Student: The target is a DUF465 domain-containing protein from Pseudomonadaceae: MYYVDPHPLSKDFPDMAEALRRLRQTSPSFSRLVEDYEALDKRICLIEGGTENMDDLQLNALKQERVVMKDDIARQLRKALDNGS

The starting binder is a nanobody: QVQLVESGGGLVQAGGSLRLSCAASGSISRIYAMGWYRQAPGKQRELVAAITSGGITNYADSVKGRFTLSRDNAKNTVYLQMNSLKPEDTAVYYCNVNSKGSYWGQGTQVTVSS

This is the structural model for those sequences.
Amino acid sequence: MYYVDPHPLSKDFPDMAEALRRLRQTSPSFSRLVEDYEALDKRICLIEGGTENMDDLQLNALKQERVVMKDDIARQLRKALDNGS
Amino acid sequence: QVQLVESGGGLVQAGGSLRLSCAASGSISRIYAMGWYRQAPGKQRELVAAITSGGITNYADSVKGRFTLSRDNAKNTVYLQMNSLKPEDTAVYYCNVNSKGSYWGQGTQVTVSS
């Protein structure tokens, strides 16, 4: 097994920890999105770490999906902060 | 265990169409991707088309514009519409599901006569 650098949300949103926690507790759809992101990140790490082989084109598609999920998370966090929620 | 049921293969004339279907069942936790690979005699298995759980779809360059992948999330099923078939599309087509692990169907023969 090889070290693979994970992409935790705390790394991308260090100044938004309170908003992230609050939105996870109050929005079931947001909570599900975060769970899906974390699961996908773990899956990518397992594949890149050599536990399982995957076609490069398909692995890149999963990495693109991780970016899309992170962008959606960021958008929802900013909206929640703008609304004072 | 994940079980994959493939259907829709067969013999068709060049320029014709076929529609492949693959349904996943069994102990399915989280599906990250589903799609189709193919293997012609004497060649390595290659990606044809696949879709991620979030809808990101990829096609091999050789099939772009001719093949269309679609998915029914409620049924854990993918469909491959193959139009404008060419003799070089002749292969065994395998369904693939990426979940806890990588799962493969038995394969379905597609033969395109010239």

How does it sit?

Tutor: It lies against a mostly helical surface. In CDR1, R30 forms a salt bridge with target D36, and Y32 rests on target L40. In CDR2, T52, S53 and the G54 backbone hydrogen-bond to target E65, while CDR3 hydrogen-bonds to target R43. Framework residues Y37 and L47 cover the target's D55 and L57 region.

Numbering is sequential along each chain, not by an antibody scheme. Every structure and outcome here is a computed prediction, not a measurement.

Student: Would K100->W be considered an affinity-maturing change?

Tutor: No, predicted affinity erodes sharply. K100, in CDR3, hydrogen-bonds to target R43 through its backbone. Tryptophan could in principle do likewise, but the variant has no reliable placement, so the cause is unclear. The starting design remains the current lead.

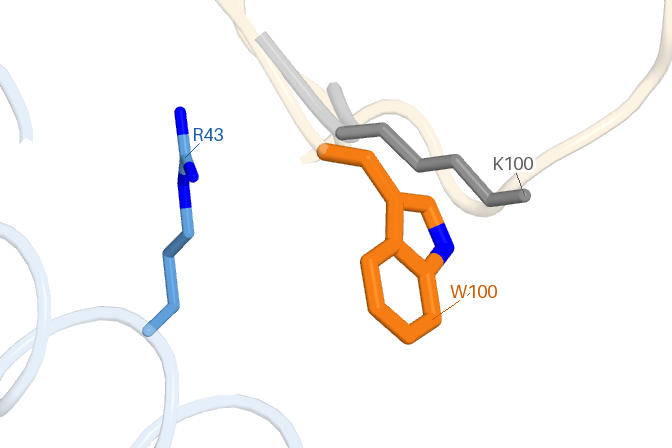
K100->W near target R43, overlaid on the earlier pose, with the old side chain gray, the new one orange and target residues blue. Here and below, any dashes link polar atoms that lie close in one sampled model; the text goes by what most predictions agree on, which may be fewer bonds.

Student: Is binding diminished with R30->I and T52->S together?

Tutor: Yes, predicted binding is greatly diminished, and the complex becomes uncertain. Isoleucine cannot form R30's salt bridge with target D36. Serine keeps a hydroxyl but lacks the methyl that may help T52 fit against target A61. Either loss could be responsible.

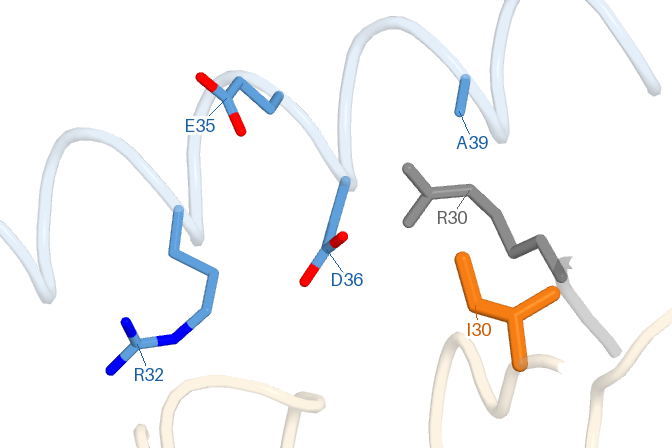
R30->I with target R32, E35, D36 and A39.

Student: Give me a call on T52->M with S99->Y: keep, cut, or indifferent?

Tutor: Cut; predicted binding is far worse, with no dependable arrangement. Methionine removes the hydroxyl that T52 offers target E65, and tyrosine adds bulk where the S99 backbone meets target R43. The pair doesn't separate these effects.

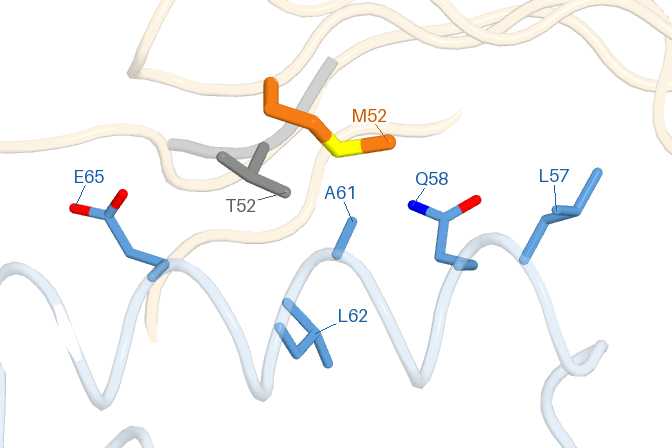
T52->M with target L57, Q58, A61, L62 and E65.

Student: How would A33->I change the binder's engagement with the target?

Tutor: It strengthens predicted engagement, and this design becomes the current lead. The CDR1 alanine only grazes target Q58, whereas isoleucine nestles against Q58 and L62, probably filling spare room with nonpolar surface. Binder Y37 also gains contact and a hydrogen bond with Q58, and binder Y32 reaches target A39.

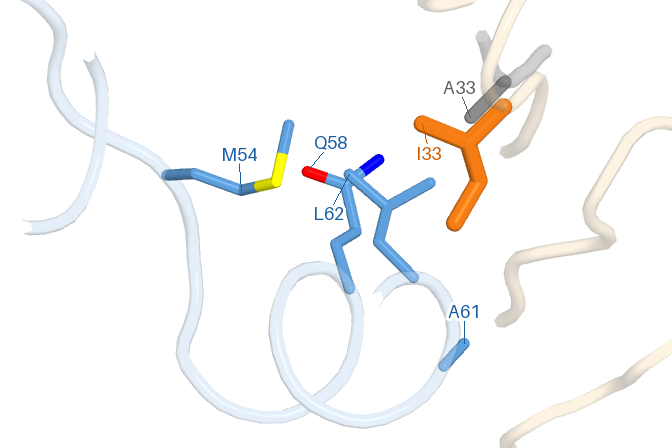
A33->I with target M54, Q58, A61 and L62.

Student: Should Y32->F with N58->V be considered a gain-of-binding variant?

Tutor: Yes, it gains predicted binding, and both substitutions enter the current lead. Phenylalanine keeps the tyrosine's contacts with target A39, L40 and R43. In CDR2, valine gives up a hydrogen bond to the target's L57 backbone but touches both L57 and A61. Greasier side chains plausibly suit these patches, though neither earns individual credit here.

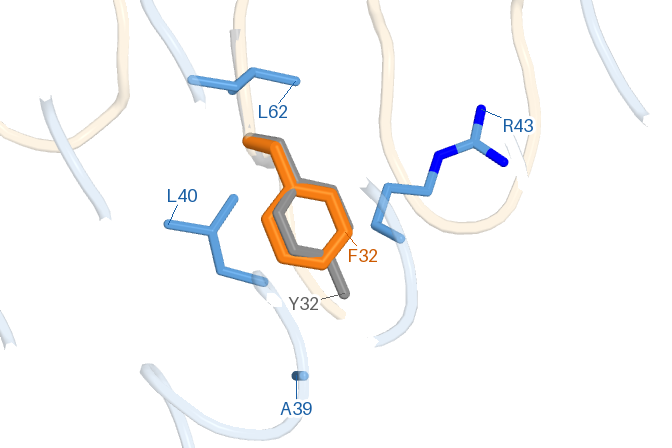
Y32->F with target A39, L40, R43 and L62.

Student: Does N98->D mature affinity?

Tutor: No, predicted affinity stays about flat, so asparagine remains. This CDR3 residue's hydrogen bond to target R43 becomes a salt bridge, and its contact with target M54 persists. But aspartate also sits near the negative target E52, and repulsion may cancel the benefit.

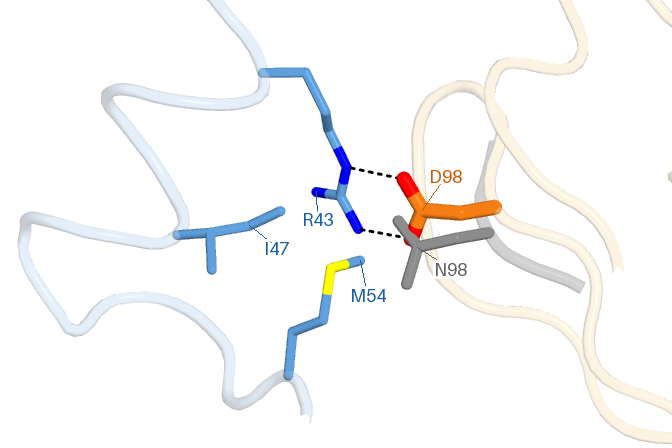
N98->D with target R43, I47 and M54.

Student: Is binding diminished in the S53->Y variant?

Tutor: No; it is predicted to be enhanced, and Y53 joins the current lead. The CDR2 serine hydrogen-bonds to target E65, which tyrosine merely brushes. Binder F32 gains contact with target D36 but leaves R43, and binder R30 and A50 lose some packing. These contacts don't readily explain the gain.

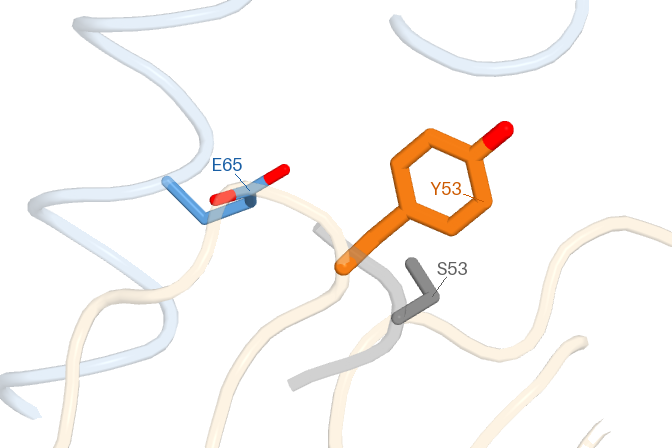
S53->Y with target E65.

Student: What's your call on N98->L with G101->S?

Tutor: Indifferent; predicted binding is about level, and neither is adopted. Leucine trades the hydrogen bond to target R43 for contact with target L62, perhaps an even exchange. Further along CDR3, glycine only skims R43, and serine makes no lasting contact.

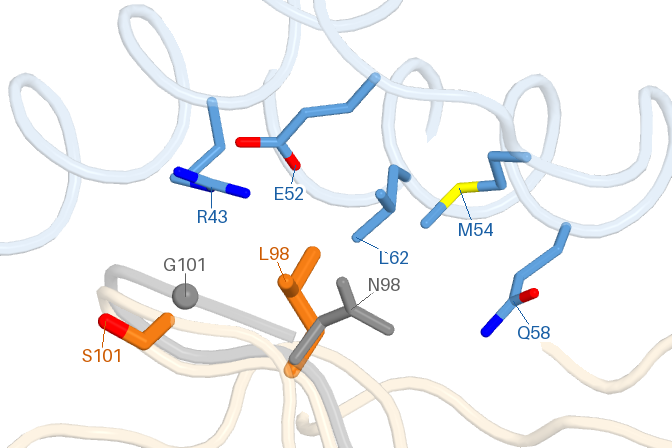
N98->L and G101->S with target R43, E52, M54, Q58 and L62.

Student: How would Y53->F with Y59->H change engagement?

Tutor: Predicted engagement is essentially unchanged, so the current lead stands. Both CDR2 positions stay peripheral, with 53 glancing off target E65 and 59 off target L57. Neither tyrosine hydroxyl appears essential.

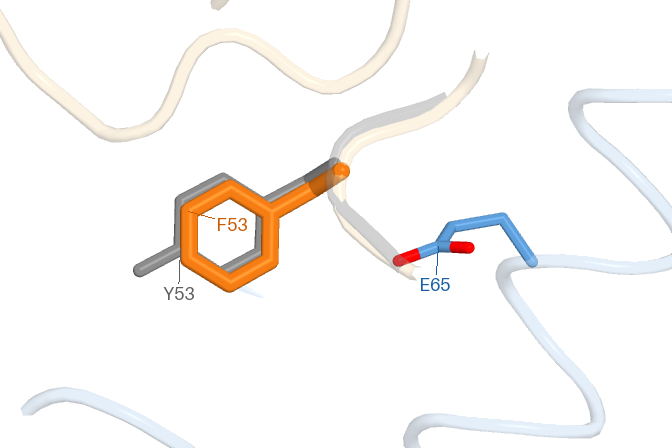
Y53->F with target E65.

Student: Is F32->Y a gain-of-binding variant?

Tutor: No, it loses predicted binding. The ring still meets target A39 and L40, but exchanges D36 for R43. Binder N96, in CDR3, loses its hydrogen bond to target Q58, and new packing by binder A50, I56 and N98 doesn't compensate. This isolated reversal suggests that phenylalanine contributed to the earlier paired gain.

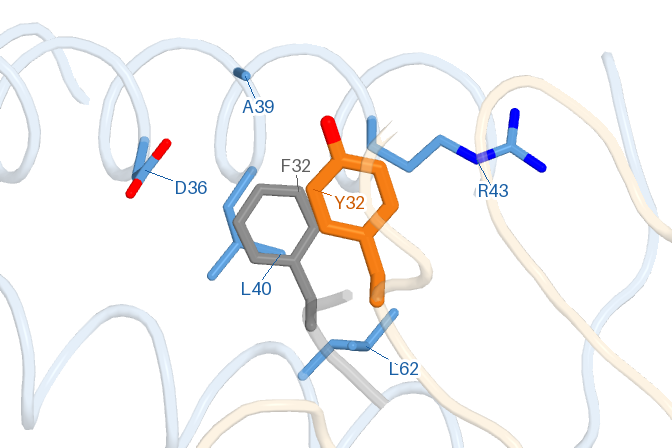
F32->Y with target D36, A39, L40, R43 and L62.

Student: Would T52->W count as affinity-maturing?

Tutor: No, predicted affinity erodes severely, and no trustworthy complex emerges. Threonine fits against target A61 and E65 while hydrogen-bonding to E65. The large indole probably can't fit that space or reproduce that bond.

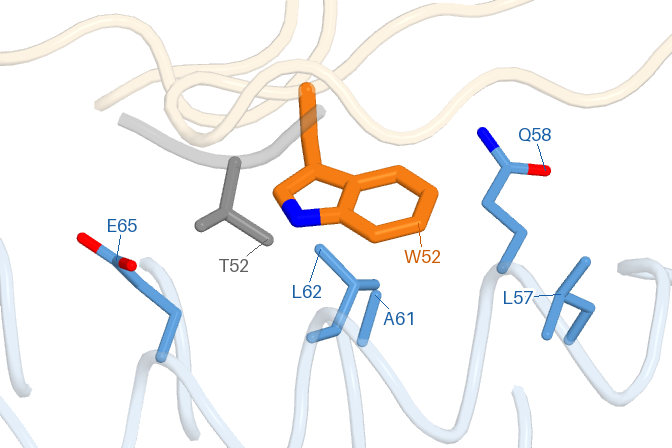
T52->W with target L57, Q58, A61, L62 and E65.

Student: Is binding diminished with F32->R?

Tutor: Yes, predicted binding is diminished. Arginine forms salt bridges with target D36 and E65 and still touches L40, but it loses A39 and brings positive charge close to binder R30. Binder Y37 also slips off target D55. The charge pairs apparently don't replace the ring's fit.

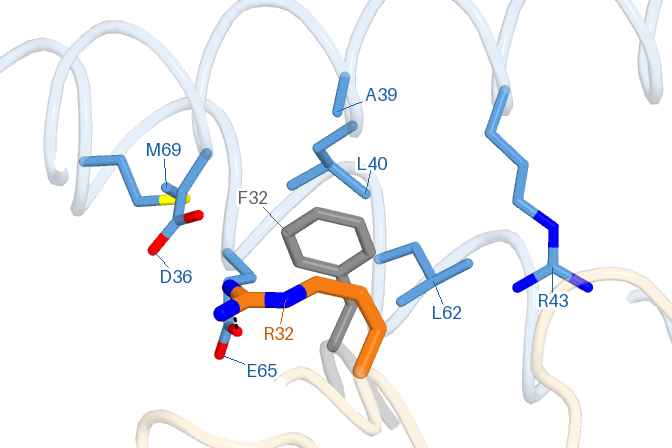
F32->R with target D36, A39, L40, R43, L62, E65 and M69.

Student: Keep, cut, or indifferent on T52->L?

Tutor: Cut; predicted binding is much worse, and the placement is unresolved. Leucine is smaller than tryptophan, yet it still outgrows threonine and offers target E65 no hydrogen bond. The site seems to need both compactness and a hydroxyl.

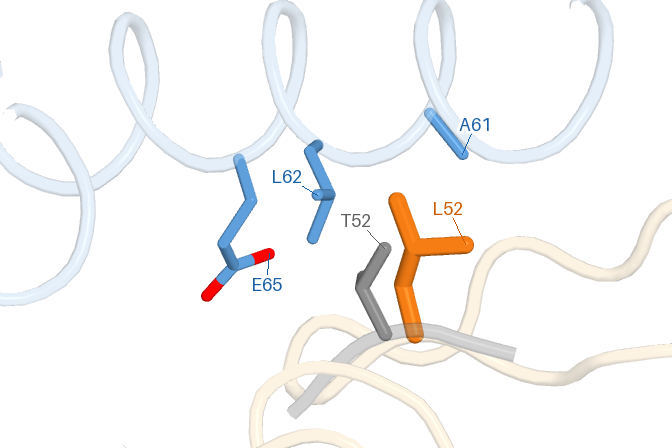
T52->L with target A61, L62 and E65.

Student: What would R30->N do to engagement?

Tutor: It weakens predicted engagement. Asparagine hydrogen-bonds to target D36 but loses arginine's salt bridge and packing there, while binder A50 gains contact with target Q58. A long, positive side chain seems better matched to that aspartate.

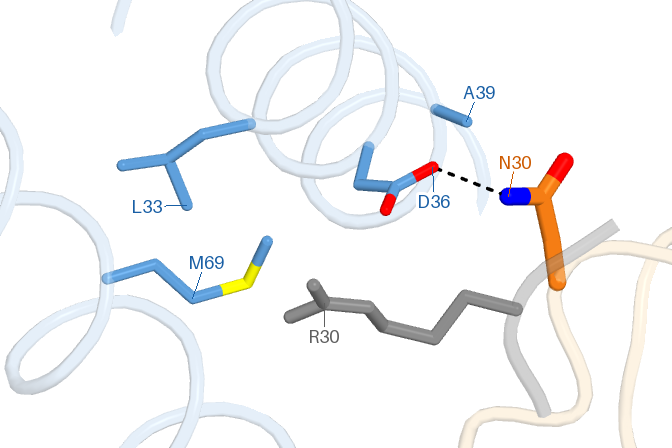
R30->N with target L33, D36, A39 and M69.

Student: Should A50->N with G101->E be considered a gain-of-binding variant?

Tutor: No, it loses predicted binding. In CDR2, asparagine presses against target Q58, which alanine hardly reaches. Glutamate, like glycine, stays marginal to target R43. Binder Y37 gains a hydrogen bond to target D55 but loses packing with Q58, and binder L47 and I56 shed contacts too. Crowding around Q58 is plausible, but neither substitution is isolated.

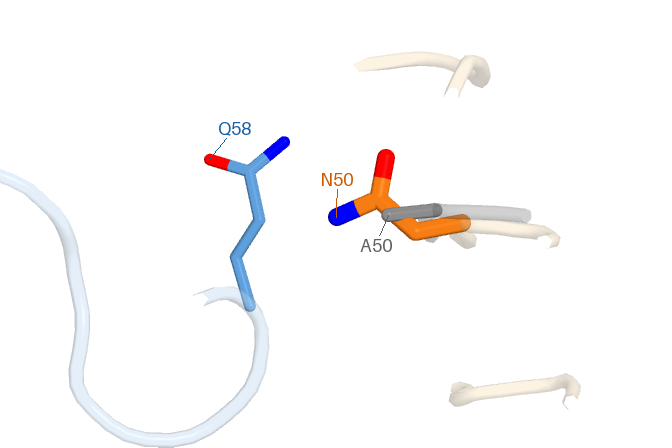
A50->N with target Q58.

Student: Would F32->V mature affinity?

Tutor: No, predicted affinity falls steeply. Valine touches target L62 but abandons D36, A39 and L40, and binder Y37 loses target D55. Being nonpolar evidently isn't enough; the position seems to need the ring's reach.

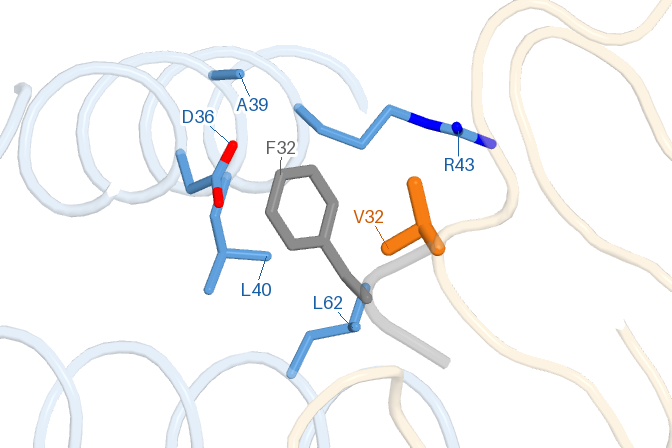
F32->V with target D36, A39, L40, R43 and L62.

Student: Which design is best overall?

Tutor: The one carrying Y32->F, A33->I, S53->Y and N58->V. It has a confidently modelled interface and far better predicted binding than the start: QVQLVESGGGLVQAGGSLRLSCAASGSISRIFIMGWYRQAPGKQRELVAAITYGGITVYADSVKGRFTLSRDNAKNTVYLQMNSLKPEDTAVYYCNVNSKGSYWGQGTQVTVSS

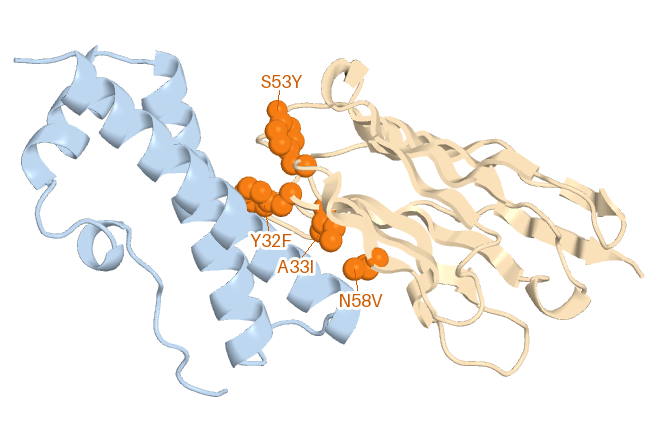
The final complex, with the target pale blue, the binder pale orange and side chains that differ from the start as orange spheres.

Student: So what does this target want from a binder?

Tutor: The predictions favor nonpolar packing framed by polar anchors. For packing, they favor phenylalanine at binder 32 across target D36, A39 and L40, and isoleucine at 33 against target Q58 and L62. Valine at 58 covers target L57 and A61, though it is never assessed alone. An aromatic at 53 also does well, for unclear reasons.

The anchors are binder R30 for target D36, T52 and the G54 backbone for target E65, Y37 and N96 for target Q58, and CDR3 for target R43, where position 98 tolerates some variety.

The predictions disfavor larger residues at binder 52, tryptophan at 100, removing the charge at 30, and tyrosine, arginine or especially valine at 32. An added salt bridge is no guarantee of better predicted binding, particularly with a like charge nearby.